# A nanobody against a helix-turn-helix protein from Dorea

An acidic protein surface with nonpolar side chains set into it poses a double problem. A binder must cover the greasy parts while leaving the neighbouring carboxylates either wet or paired with hydrogen-bond donors. The target here, a helix-turn-helix domain-containing protein from Dorea, presents such a site. All structures and outcomes below are computed predictions, and none comes from an assay.

Target sequence: MINKKAGKSCGKRKIVQISNASSELIKATIQEKHMSYRGLAKLTGMNVSVISHMCAGTQKRFNKKTIQKLESVLEISIPDISNDAEAIIKDMEEGQTI

Starting nanobody: QVQLQESGGGLVQPGGSLRLSCAASGSSFSIAEIGWYRQTPGNQRELVATIEFLDRTKYADSLKGRFTISRENAENTVYLQMNSLKPEDTAIYYCKYDNKYLKSGREVYWGQGTQVTVSS

Numbering runs sequentially along each chain and follows no antibody scheme.

In the starting model, the binder's I31 (CDR1), F53 (CDR2) and Y101 (CDR3) gather around L25 on a target helix, while its L54 rests against the target's A21 and E24. The backbone of binder F29 hydrogen-bonds to target E32, and binder R56 forms a salt bridge with target E94. CDR3 lies along a target loop, with main-chain hydrogen bonds from binder Y101 to S77 and from binder K103 to E75.

Each candidate makes one or more swaps in the running best, initially this starting design, and is compared with it.

## L to Y at position 102

This CDR3 swap is predicted to diminish binding. The leucine only grazes the target's E75, I76 and S77, and with tyrosine the complex cannot be modelled reliably. A large ring may fit poorly between the residues that pair with the target's backbone, though the light original contacts leave the cause open.

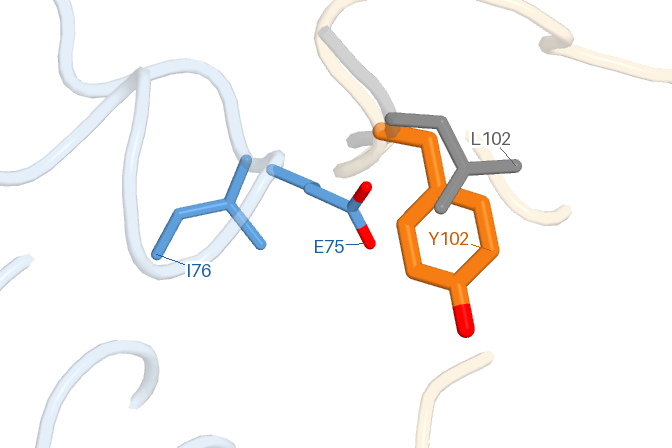
L to Y at position 102 beside target E75 and I76, with the old side chain in gray, the new one in orange and target residues in blue. Here and below, any dashes link polar atoms that lie close in one sampled model; the text follows the consensus of the predictions, so the two can differ.

## S to N at position 28, N to E at 99, Y to F at 101

Together these swaps are predicted to diminish binding sharply, and no dependable pose emerges. Beforehand, binder S28 brushes target E32, N99 has no steady partner, and Y101 lies against target L25. Adding a carboxylate near an acidic surface or removing the tyrosine hydroxyl could each be costly, but their effects cannot be separated.

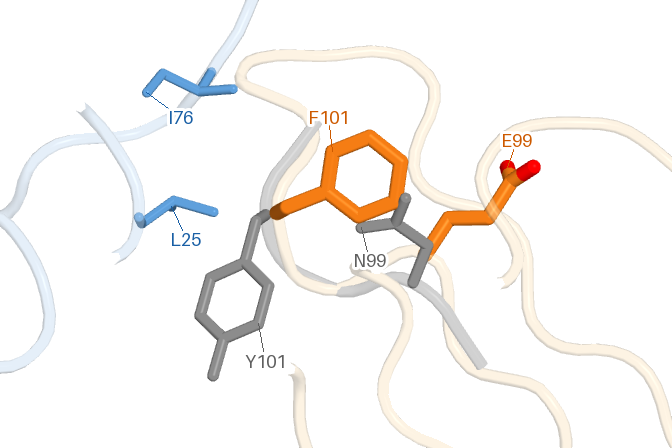
Y to F at position 101 and N to E at position 99, with target L25 and I76.

## S to P at position 28

Proline at this CDR1 position is predicted to diminish binding. Like serine, it makes only glancing contact with target E32, and binder I31 even gains packing on target A28. The contacts do not explain the loss, although proline may constrain the loop unfavourably.

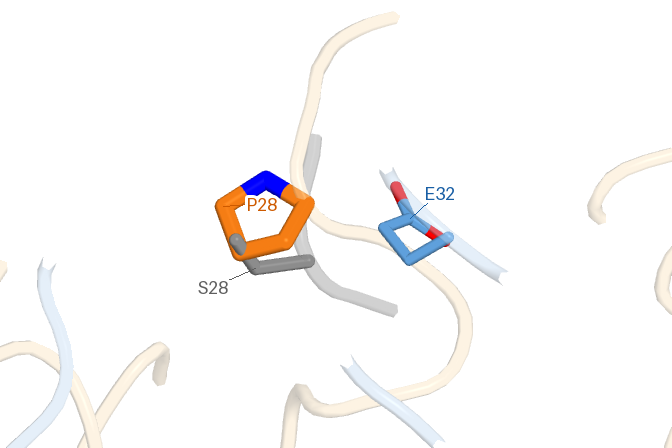
S to P at position 28, near target E32.

## S to G at position 30, L to T at 102

Predicted binding falls steeply with this pair. Both original residues touch the target lightly, S30 at E32 and L102 along the E75 to S77 loop, and the candidate has no reliable pose. Glycine adds flexibility and threonine branches close to the backbone, so either might disturb its loop.

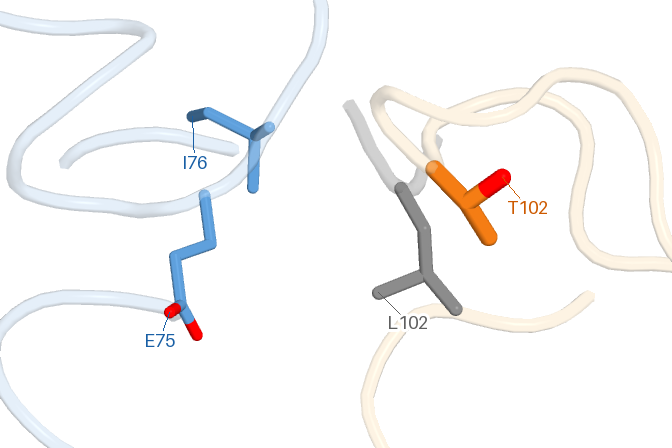
L to T at position 102, beside target E75 and I76.

## F to R at position 53

Arginine here is predicted to diminish binding greatly. The CDR2 phenylalanine packs against target E24 and L25, whereas its replacement yields no trustworthy pose. A positive charge might seem suited to the glutamate, but this position probably needs to cover nonpolar surface.

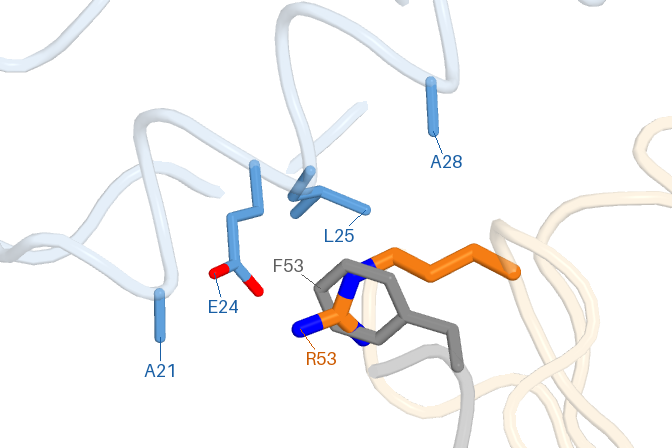
F to R at position 53, facing target A21, E24, L25 and A28.

## I to E at position 31

A large loss of binding is predicted. The CDR1 isoleucine rests on target L25, and with glutamate the model finds no convincing arrangement. The swap probably trades a hydrophobic contact for a charge that is costly to bury and close to the target's own E32.

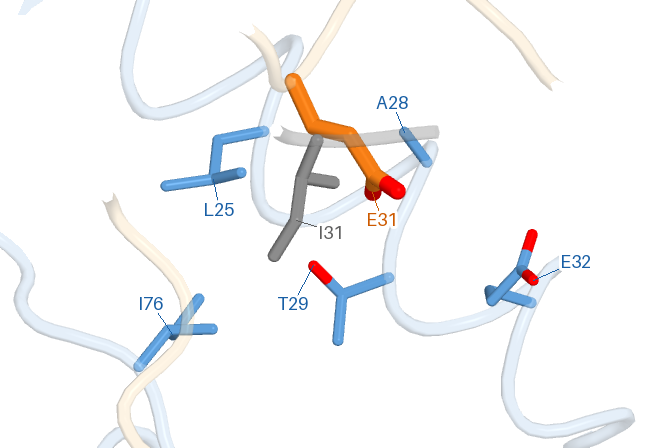
I to E at position 31, among target L25, A28, T29, E32 and I76.

## E to N at position 33, I to L at 34, K to N at 58

This candidate is predicted to boost binding and becomes the running best, carrying all three swaps forward. None of these positions, 33 and 34 in CDR1 or 58 in CDR2, touches the target steadily before or after, although binder I31 now reaches target A28. The benefit may be indirect, through loop shape or the removal of a negative charge, and no single swap can claim it.

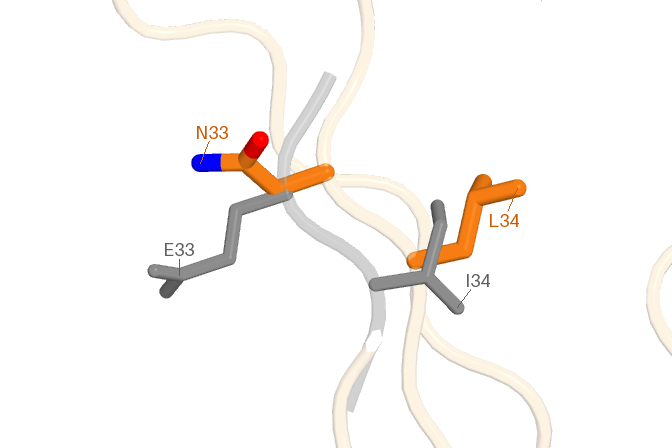
E to N at position 33 and I to L at position 34, with no target residue close enough to be drawn.

## F to I at position 53

The swap is predicted to diminish binding markedly. In the running best, the phenylalanine spans target E24, L25 and A28, while isoleucine keeps only L25. Hydrophobicity alone appears insufficient, since the shorter, branched side chain covers less of the helix.

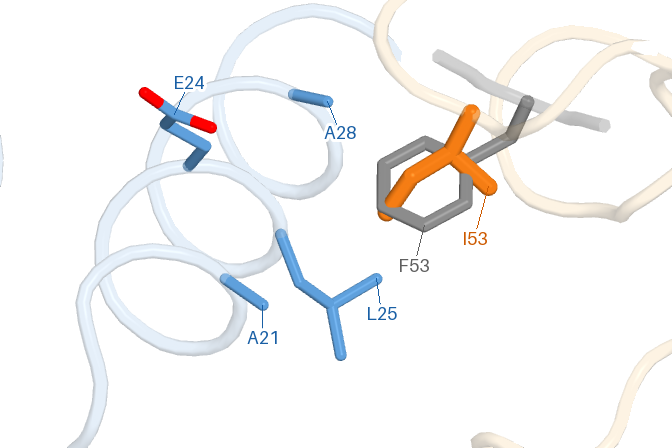
F to I at position 53, facing target A21, E24, L25 and A28.

## F to H at position 53

With histidine, predicted binding drops heavily. The packing on target E24, L25 and A28 gives way to an uncertain pose. Histidine is flat but smaller and more polar, so the three replacements together suggest a need for both breadth and nonpolar character.

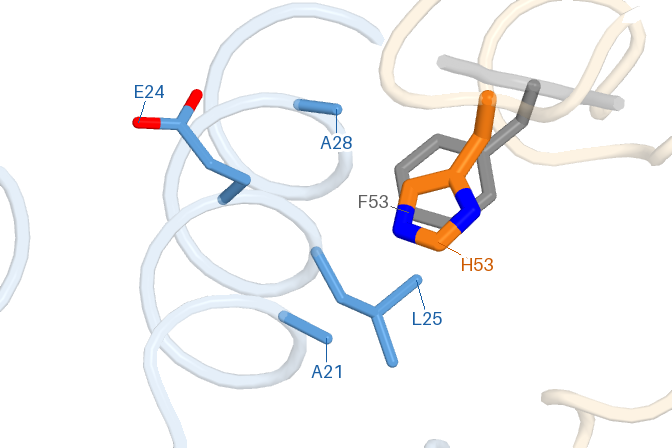
F to H at position 53, facing target A21, E24, L25 and A28.

## S to R at position 30, E to N at 52

The pair is predicted to boost binding, and both swaps enter the running best. The pose shifts. Binder position 30 exchanges a hydrogen bond to target E32 for packing on A28 and Q31 and a hydrogen bond to Q31. In CDR2, where E52 had no steady partner, N52 hydrogen-bonds to the backbone of target M92 and E93.

Other binder residues engage the same C-terminal stretch: L54 packs against E93, and R56 and K100 form salt bridges with E93 and D91, respectively. A neutral amide plausibly approaches this acidic segment more easily than a carboxylate, but this candidate alone cannot divide the credit.

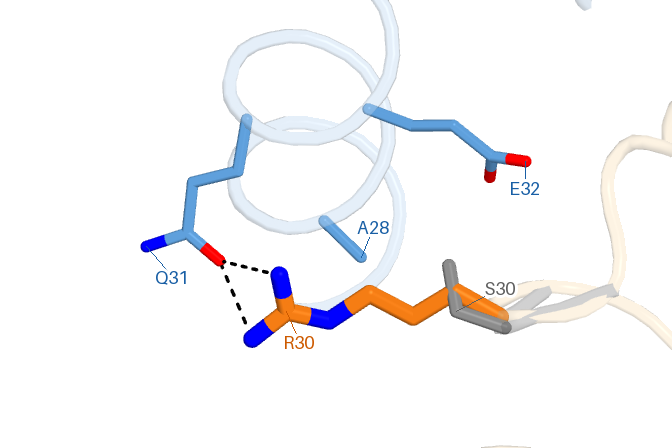
S to R at position 30, with the old binder laid onto the new pose near target A28, Q31 and E32.

## R to S at position 30

Restoring serine is predicted to boost binding further, giving a new running best. The arginine's contacts with target A28 and Q31 are replaced by side-chain and backbone hydrogen bonds to E32. Binder F53 gains target A21, while the I31 contact with A28 and the R56 salt bridge with E93 lapse.

A small hydroxyl side chain probably lets CDR1 settle around the carboxylate. Since only E to N at position 52 survives from the previous pair, that swap accounts for the net predicted gain.

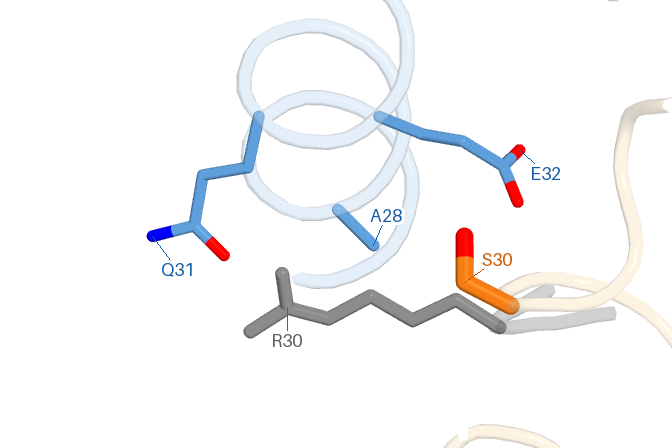
R to S at position 30, near target A28, Q31 and E32.

## R to H at position 56, D to Y at 98, Y to F at 101

These swaps are predicted to diminish binding substantially. Binder position 56 loses its light touch on target E93 and E94, and position 98 gives up packing on T97 to merely graze E94. F101 retains target L25 and the main-chain bond to S77 but loses M92, and binder K103 slips off S72. A weaker hold on the target's C-terminal stretch is a likely cause, though no one swap is singled out.

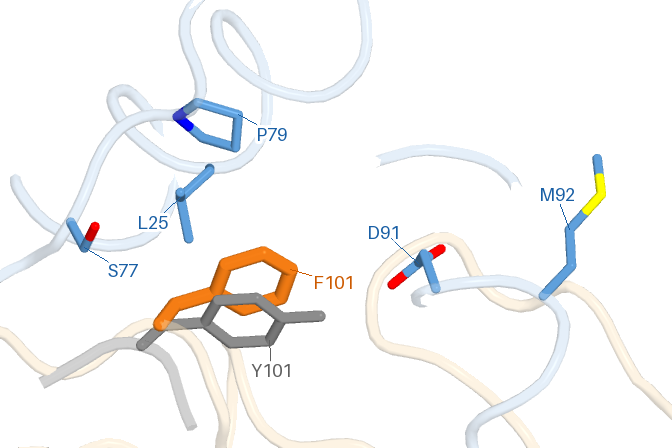
Y to F at position 101, with target L25, S77, P79, D91 and M92.

## S to E at position 30

Glutamate is predicted to diminish binding severely. It packs on target A28, as binder I31 now does, but serine's hydrogen bonds to E32 are gone, plausibly because the carboxylates repel. Farther away, binder Y37 in the framework loses its bond to the backbone of target T97, and binder K96 leaves I98.

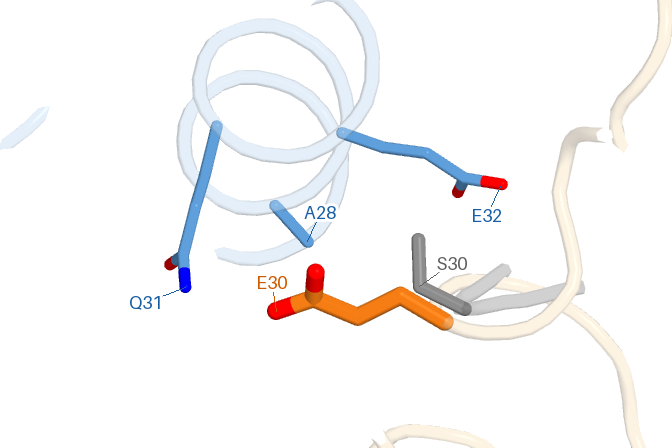
S to E at position 30, near target A28, Q31 and E32.

## Y to N at position 101, L to R at 102

The prediction for this pair is much weaker binding. N101 keeps target L25 and the S77 backbone bond but loses M92. R102 trades leucine's faint loop contacts for a salt bridge with target E32, and binder I31 gains A28. Meanwhile the backbones of binder S28, F29 and S30 all release E32. The arginine may compete with CDR1 for that carboxylate, although losing the aromatic ring could matter as much.

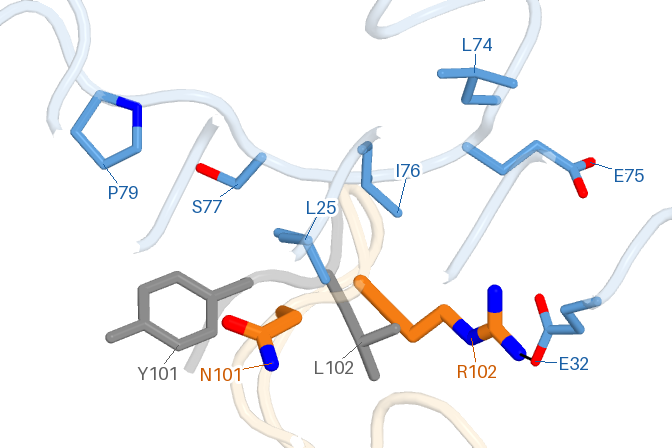
Y to N at position 101 and L to R at position 102, with target L25, E32, E75, I76 and S77 among the residues drawn.

## K to R at position 103

Predicted binding is essentially unchanged, and the running best keeps lysine. Both residues lie along target E71, S72, E75 and I76 and make the main-chain bond to E75. Elsewhere, binder T50 gains packing and a hydrogen bond with target Q96, while binder K96 loses I98. Either long, basic side chain appears to suit this acidic edge.

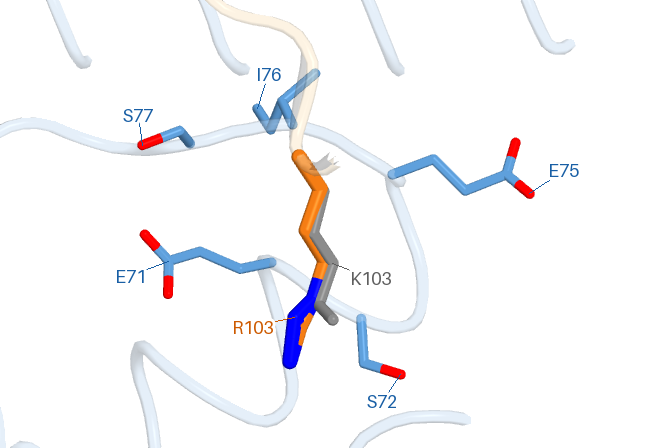
K to R at position 103, along target E71, S72, E75, I76 and S77.

## K to P at position 103

This swap is predicted to diminish binding drastically. Proline still touches target E75 and I76 but no longer reaches E71 or S72. The main-chain bond to E75 disappears, consistent with proline's lack of an amide hydrogen. Binder Y37, K96 and D98 also lose contacts with target T97 and I98.

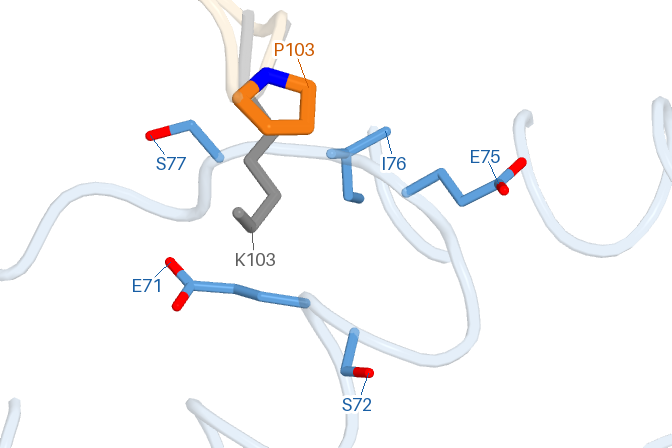
K to P at position 103, along target E71, S72, E75, I76 and S77.

## F to N at position 29, K to I at 100

The candidate is predicted to diminish binding. N29 packs against target E32, but the backbone bonds from binder positions 28 to 30 are lost. I100 touches target D91 without lysine's salt bridge, and binder Y37 loses its bond to T97. Binder I31 and F53 gain target A28, which apparently does not offset the missing polar contacts. Either swap could be responsible.

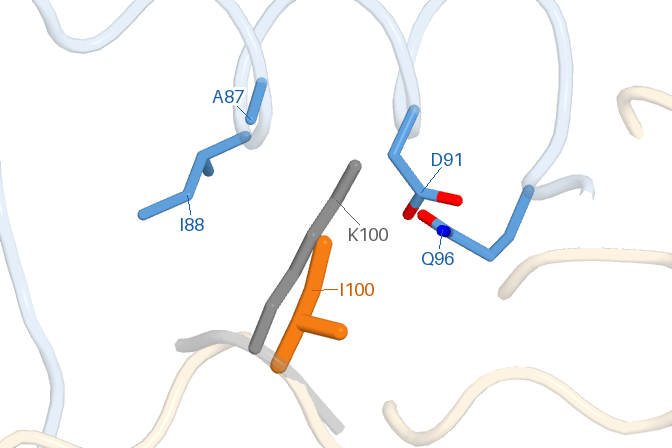
K to I at position 100, near target A87, I88, D91 and Q96.

## What the target asks of a binder

The overall best design is the candidate that restores serine at position 30. It differs from the start by E to N at position 33, I to L at 34, E to N at 52 and K to N at 58. It is predicted to bind far better than the starting design, and its interface is modelled with confidence.

Final nanobody: QVQLQESGGGLVQPGGSLRLSCAASGSSFSIANLGWYRQTPGNQRELVATINFLDRTNYADSLKGRFTISRENAENTVYLQMNSLKPEDTAIYYCKYDNKYLKSGREVYWGQGTQVTVSS

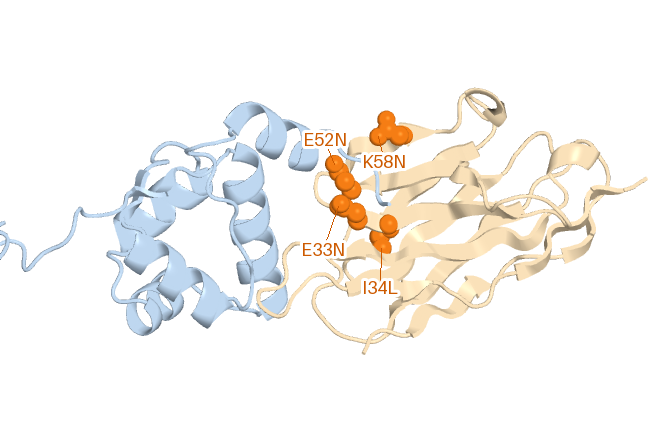
The whole final complex, with the target in pale blue, the binder in pale orange and side chains that differ from the start as orange spheres.

The predictions favor a nonpolar centre over target L25, formed by the binder's I31, F53 and Y101, with L54 alongside. Position 53 appears to need a broad, hydrophobic ring. Tyrosine is the safest choice at 101, though its replacements appear only in combination with other swaps.

Around that centre, they favor well-placed polar groups. Serine at binder position 30 joins the CDR1 backbone in holding target E32, and asparagine at 52 meets the backbone of M92 and E93. Lysine at 100 pairs with target D91, while lysine or arginine at 103 lies along the acidic edge and preserves the main-chain bond to E75. In the final model, binder Y37, K96 and D98 also hold the target's terminal T97 and I98.

The predictions disfavor carboxylates at binder positions 30, 31 and 52, proline at 28 or 103, tyrosine at 102, and smaller or charged residues at 53. They also caution against accepting a new salt bridge or extra packing at the expense of the backbone hydrogen bonds to target E32.